A binder at this site has to cover a patch of mixed chemistry: two helices and the loop between them, where hydrophobic side chains lie beside charged groups and exposed backbone. Burying the greasy parts is generally favorable, but any polar group that loses its water needs a new partner. The target is a GIY-YIG domain-containing protein from Archaeoglobaceae, and the binder is a nanobody.

Target sequence: MYSCEHKDSGKKEWLPSYNYILRLHTYCGSCGTVKNVTTDRGRGIGYFSNVLSRMRAHLERKGYKVGRAQIRLVLLEFESSGFADPYSVSFSQQKEVFAAIVRKYVKVTKGYVMGFME

Starting nanobody: QVQLQESGGGLVQAGGSLRLSCAASGYTVSKRNNGWYRQAPGKEREFVAAILVSGVLNYADSVKGRFTISRDNAKNTVYLQMNSLKPEDTAVYYCAANELGRYGKTYWGQGTQVTVSS

Here is the predicted structure of the unmutated complex.
């Protein structure tokens, strides 16, 4: 038998990830398969990747080209800074560093970038 | 092989200044995120300052306005200028360099002691 209906509600546990974000893992109680993985803060690297995606889309609608290489560089630099970890720094500090990095690779104002973040 | 060597620590009176140096070999300081961290006895290592590959600067709130991180690409050296020193700044100071990317390694120096007397 190689199927499981995943009827058991399963265990939940918070596990660290390699990028210092705690993630809630939800498991099937019958087979142990990971059902869901979420974060408890929602402001890890995935959040900032989404911000960049929305910003890029908005800029491209206005005729500005933002290459995938620029997006990759922003994320690599931000992630490597340690500021992508919501448990080590405040959201305000994350936004400041992130916006500063974006502006090194993309010609936009600080206010424009900040407008994509809560 | 990446090597980081701190120097410039010592004993200084409160209100005084010190300049720490981190001589890097095995990589180019402008190609990585570089930072300073500190650890007082019995405490966790804490972030002090960073200069990112793009040139973005960031500081812990406790040192803003008093400390300045910089780099000299010709000398392949990262500096921490510490002014208006307080007894609370007493710690072993470590320089660090991060490889870019999710799986990038962090390299640490051996540390230099800074002691601020009242």
């Amino acid at each position: 038998m190689y199927s499981c209906e995943h009827k058991d509600s399963g265990k939940k546990e918070w596990l660290p990830s390699y990028n210092y974000i705690l993630r809630l893992h939800t498991y099937c109680g019958s087979c142990g398969t990971v059902k869901n993985v979420t974060t408890d803060r929602g402001r890890g690297i995935g959040y900032f990747s989404n911000v960049l995606s929305r910003m890029r889309a908005h800029l491209e609608r206005k005729g500005y080209k933002v290459g995938r290489a620029q997006i990759r560089l922003v994320l690599l630099e931000f992630e490597s800074s340690g500021f992508a970890d919501p448990y080590s720094v405040s959201f305000s500090q994350q936004k400041e560093v992130f916006a500063a990095i974006v502006r090194k690779y993309v010609k936009v104002t600080k206010g424009y970038v900040m407008g994509f973040m809560e | 092989q990446v090597q980081l060597q701190e120097s410039g620590g010592g004993l200084v009176q409160a209100g005084g200044s010190l300049r720490l140096s981190c001589a890097a070999s095995g990589y180019t300081v402008s190609k990585r995120n570089n930072g300073w961290y500190r650890q007082a006895p019995g405490k966790e290592r804490e972030f002090v300052a960073a200069i990112l590959v793009s040139g973005v600067l960031n500081y812990a709130d406790s040192v803003k306005g008093r400390f300045t991180i910089s780099r000299d690409n010709a000398k392949n050296t990262v500096y921490l200028q510490m002014n208006s020193l307080k007894p609370e700044d007493t710690a072993v100071y470590y320089c660090a360099a991060n490889e870019l990317g999710r799986y990038g390694k962090t390299y640490w120096g051996q540390g230099t002691q800074v002691t601020v007397s009242s």

Numbering runs sequentially along each chain and follows no antibody scheme. Every structure and every effect on binding here is a computational prediction rather than a measurement. Each step modifies the parent sequence, meaning the best design so far.

Step 1 changes N to F at position 58 in CDR2, where the asparagine rests against target F83. The variant ranks worse. It has no reliable binding pose, so we can only suspect that a rigid ring is awkward to fit here, even beside another aromatic.

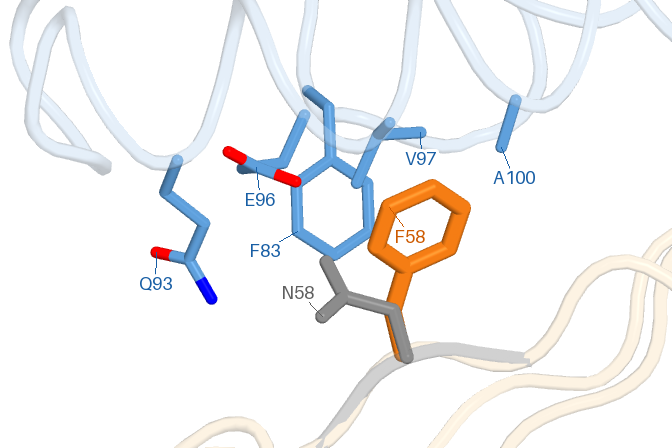
N to F at position 58 is shown near target F83 and V97, with the old side chain gray, the new one orange and target residues blue. Only one of the repeated predictions is pictured each time, with dashes for its possible hydrogen bonds; a bond that most other predictions lack is treated as absent in the text.

Step 2 changes G to Q at position 55, a CDR2 residue with no consistent target contact. Predicted affinity falls, and the placement of the nanobody becomes uncertain. Contacts do not explain this, but glycine may allow a turn that glutamine strains.

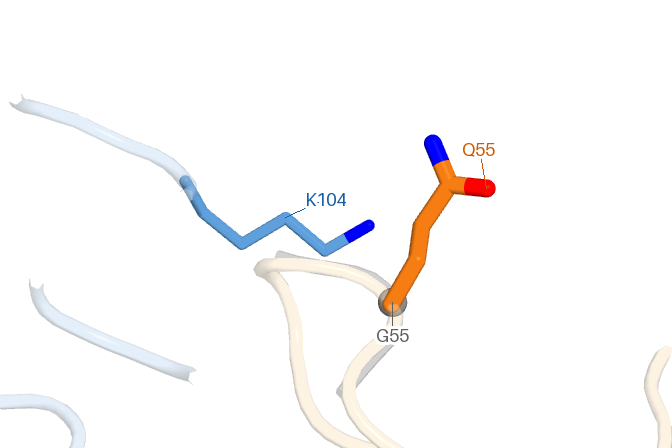
G to Q at position 55 appears with target K104.

Step 3 changes L to R at position 100 in CDR3, where leucine grazes target L76, E77 and S80. This is computed to be unfavorable. No clear pose emerges, and the cost of partly burying a charge may outweigh any attraction to target E77.

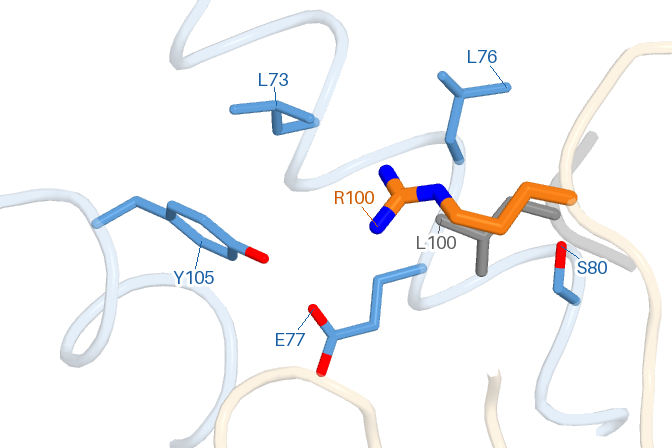
L to R at position 100 is drawn beside target L76, E77 and S80.

Step 4 makes four CDR3 changes: N to R at position 98, Y to S at 103, K to R at 105 and T to P at 106. Binder N98 hydrogen-bonds to the backbone of target S80, binder Y103 brushes target Y18, and the other two have no regular partner. The variant ranks far better and becomes the parent sequence.

The new side chains touch little: R98 lightly meets target P16 and S80, R105 grazes target E13, and S103 and P106 make no lasting contact. Elsewhere, framework F47 gains packing against target G82 and V89, and binder N58 bonds to the backbone of target S81, while binder R102 loses its salt bridge to target E79. A reshaped CDR3 may seat the whole nanobody better, but no single change can take the credit.

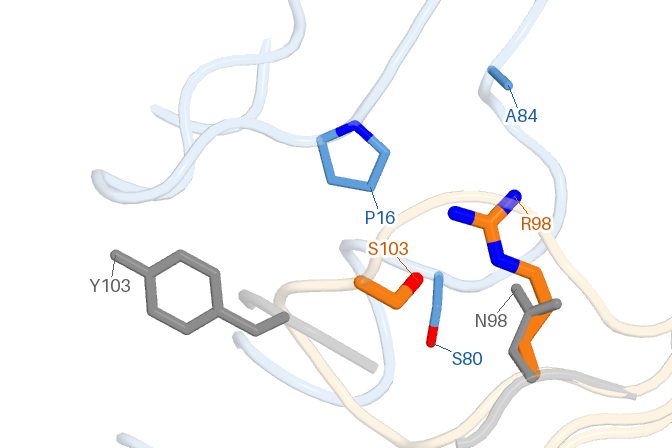
N to R at position 98 and Y to S at 103 appear with target P16, S80 and A84.

Step 5 changes S to H at position 54 in CDR2. The serine hydrogen-bonds to target E77 through both backbone and side chain, and lies against target K104 and Y105. The variant comes out behind in the prediction. It docks differently, with histidine bonding to the backbone of target S80 and touching S81. The ring probably cannot reproduce the compact hold that serine has on the carboxylate.

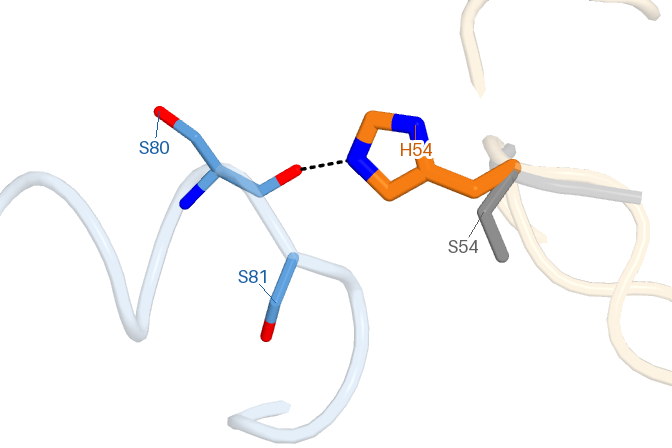
S to H at position 54 is shown with target S80 and S81.

Step 6 changes R to Y at position 102 in CDR3, whose backbone hydrogen-bonds to target E79. The change is predicted to be harmless but no real help, so the parent sequence stays. Tyrosine keeps the backbone bond and adds packing against target L15, which suggests that the main chain matters more here than the charge.

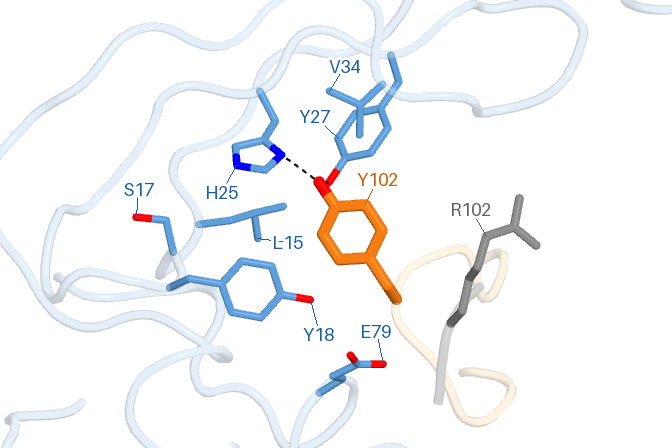
R to Y at position 102 is drawn among target residues including L15, Y18 and E79.

Step 7 changes N to H at position 33 in CDR1, L to Y at 52 in CDR2, and R to L at 98 and G to L at 101 in CDR3. Binder N33 hydrogen-bonds to target E77 and S80, and binder L52 nestles against target E77, S81 and I101. The arginine skims target P16 and S80, while the glycine pairs backbone to backbone with target L76. Predicted affinity falls sharply, and no dependable pose remains. Enlarging three closely engaged residues may crowd the interface, although the individual effects cannot be separated.

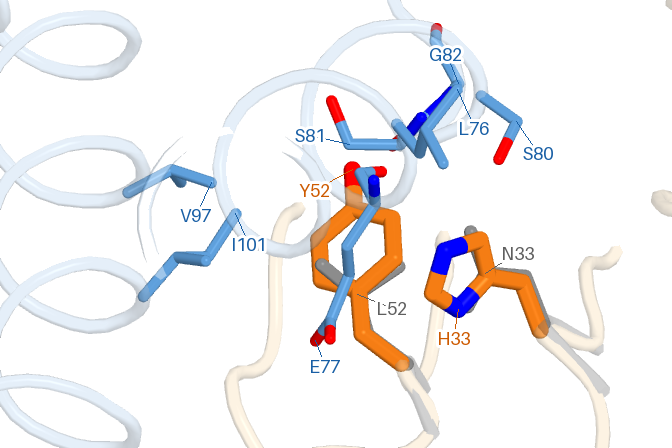
L to Y at position 52 and N to H at 33 appear near target E77, S80, S81 and I101.

Step 8 changes V to Y at position 53 and V to I at 56 in CDR2, along with R to P at 102 and R to K at 105. The first valine grazes target E77, and the second sits against target A100, I101 and K104. Binder R102 makes its backbone bond to target E79, and binder R105 just reaches target E13. The combination ranks far worse, with no trustworthy pose. Extra bulk in CDR2 could be responsible, as could proline, which restricts the backbone and lacks an amide hydrogen.

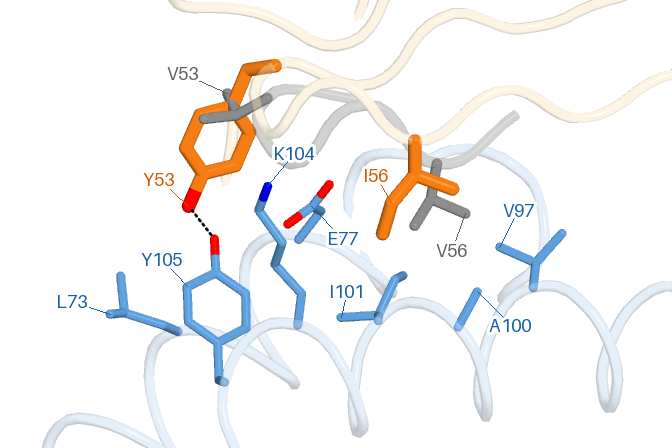
V to I at position 56 and V to Y at 53 are shown with target E77, A100, I101 and K104.

Step 9 changes R to K at position 98, where arginine lightly touches target P16 and S80. This is predicted to be harmful. Lysine packs against target S80 and binder R102 against target E79, but binder F47 leaves target G82, and binder N58 and K64 lose hydrogen bonds to target S81 and Q93, respectively. Since the charge is conserved, the shape or reach of arginine likely helps seat the binder.

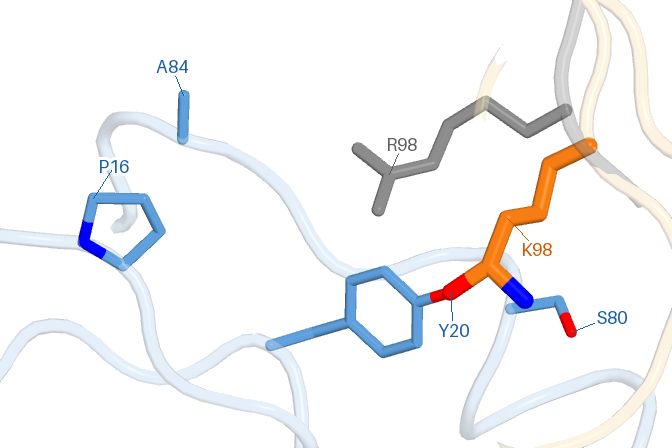
R to K at position 98 is drawn near target P16, Y20, S80 and A84.

Step 10 changes L to S at position 52, the leucine lying against target E77, S81 and I101. The variant comes out far behind in the prediction and cannot be placed with confidence. Serine probably leaves a gap where leucine supplies nonpolar packing.

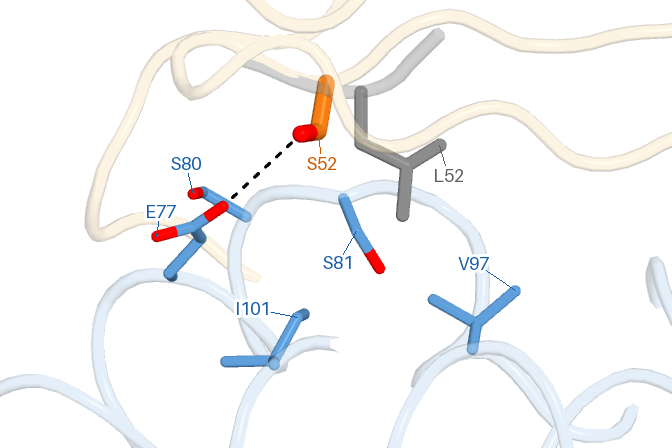
L to S at position 52 appears beside target E77, S81 and I101.

Step 11 changes S to Y at position 54, where serine holds target E77 and touches K104 and Y105. The result is computed to be strongly unfavorable. The nanobody adopts another pose, with tyrosine against target S81. Tyrosine has a hydroxyl too, but presumably carries it too far from the backbone to do the same job.

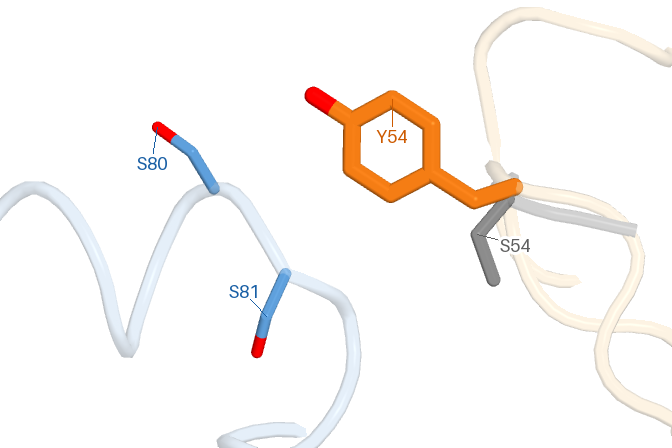
S to Y at position 54 is shown with target S80 and S81.

Step 12 changes G to R at position 104, a CDR3 residue without a stable target contact. Predicted affinity is about the same, and the parent sequence is kept. Arginine also finds no partner, suggesting that it faces solvent. Binder F47 and N58 lose their respective contacts with target G82 and S81, so those losses alone are unlikely to explain step 9.

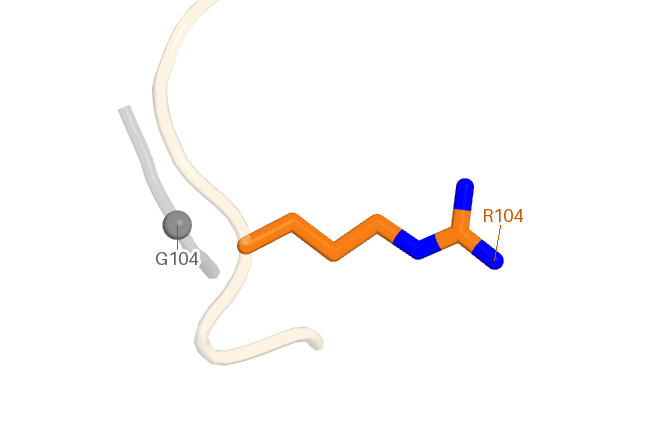
G to R at position 104 has no target residue close enough to draw.

Step 13 changes L to G at position 52, L to K at 100, G to L at 101 and R to K at 105. The first leucine lies against target E77, S81 and I101, and the second skims target L76, E77 and S80. The glycine bonds to the backbone of target L76, and the arginine brushes target E13. This variant ranks far worse and has no convincing pose. Given step 10, losing binder L52 may be enough, though the other changes could contribute.

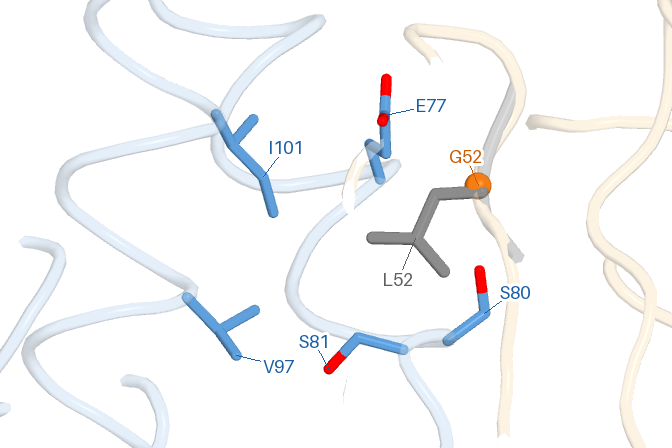
L to G at position 52 is drawn with target E77, S81 and I101.

Step 14 changes N to L at position 58, where asparagine now bonds to the backbone of target S81 and touches V97. Predicted affinity rises, and the change is carried forward. The pose shifts, and leucine packs against target F83 and V97. Binder F47 moves from target G82 and V89 onto F83, and binder D61 loses a backbone bond with target S88. Hydrophobic packing seems to repay the lost hydrogen bonds. Leucine may fit where the larger phenylalanine of step 1 does not, although the parent sequences differ.

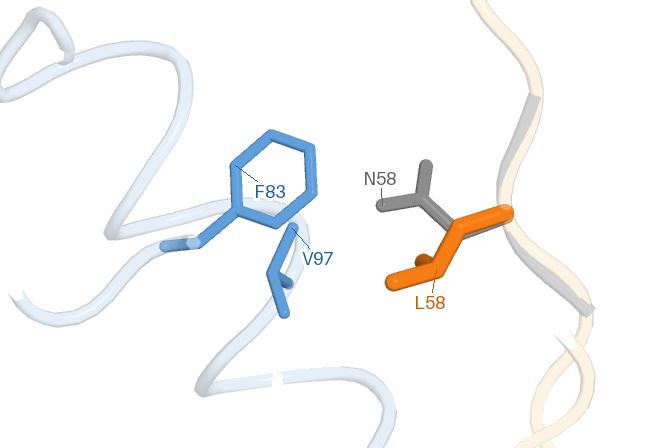
N to L at position 58 appears with target F83 and V97.

Step 15 changes L to M at position 100, where leucine now rests on target L76. The variant comes out ahead in the prediction and becomes the parent sequence. Methionine reaches both L76 and E77 on the target. Its flexible chain plausibly follows the helix surface without the charge that arginine brings.

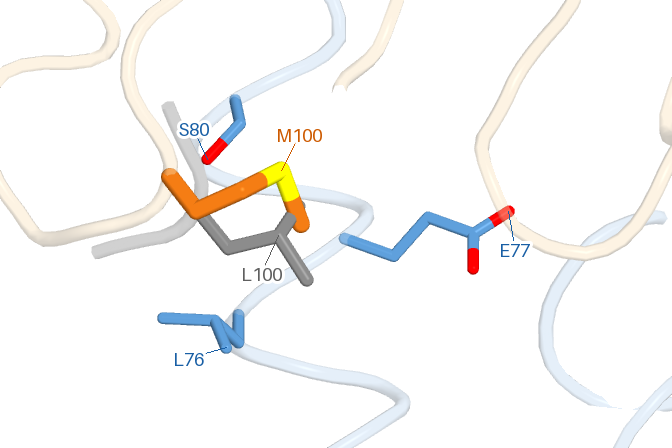
L to M at position 100 is shown beside target L76, E77 and S80.

Step 16 changes S to K at position 54, where serine still bonds to target E77 and lies against K104 and Y105. The change is predicted to be very harmful, and the pose is no longer well defined. As with histidine and tyrosine, size is the likely problem, and a charge complementary to the glutamate does not compensate.

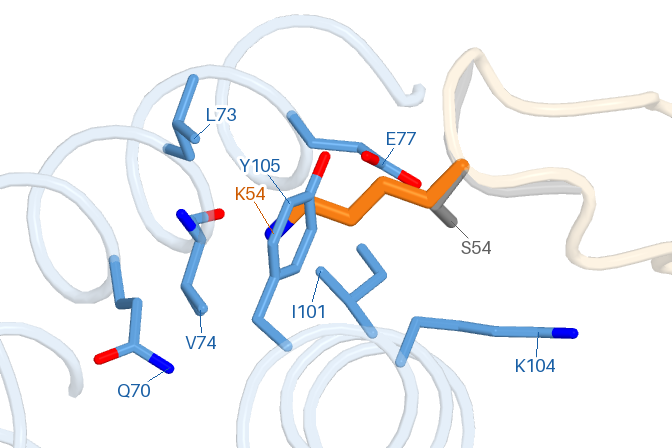
S to K at position 54 is drawn near target E77, K104 and Y105.

The best design overall comes from step 15. It ranks far better than the start and has a confidently predicted interface. It carries R98, S103, R105 and P106 from step 4, plus L58 and M100.

Final nanobody: QVQLQESGGGLVQAGGSLRLSCAASGYTVSKRNNGWYRQAPGKEREFVAAILVSGVLLYADSVKGRFTISRDNAKNTVYLQMNSLKPEDTAVYYCAAREMGRSGRPYWGQGTQVTVSS

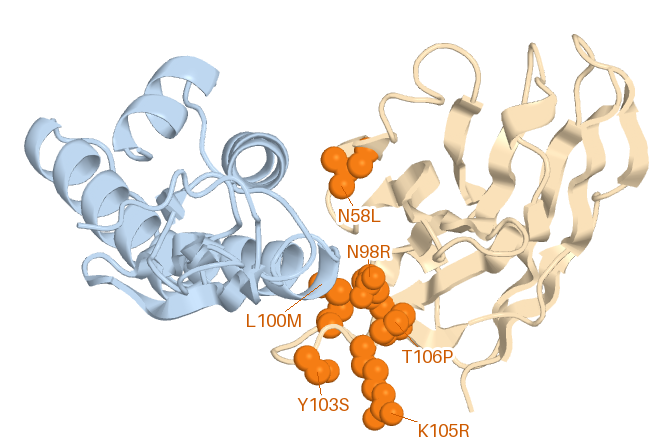
The final complex shows the target in pale blue and the binder in pale orange, with side chains that differ from the start as orange spheres.

Against this target, the predictions favor a small polar anchor surrounded by moderately sized hydrophobic side chains. In CDR2, S54 holds target E77, while L52 and V56 cover the surface around target I101. Binder L58 supplies aliphatic packing against target F83 and V97, with framework F47 also meeting F83. In CDR1, N33 bonds to the backbone of target E77 and S80. In CDR3, the predictions prefer flexible, uncharged methionine at position 100, and arginine over lysine at 98, where it finally lies along target S80, S81 and G82.

Binder positions 102 and 104 tolerate the single changes tried. The predictions disfavor enlarging binder S54, shrinking L52, replacing G55 with glutamine, or placing phenylalanine at 58. They also argue against putting a positive charge at 54 or 100 merely because a target glutamate is near.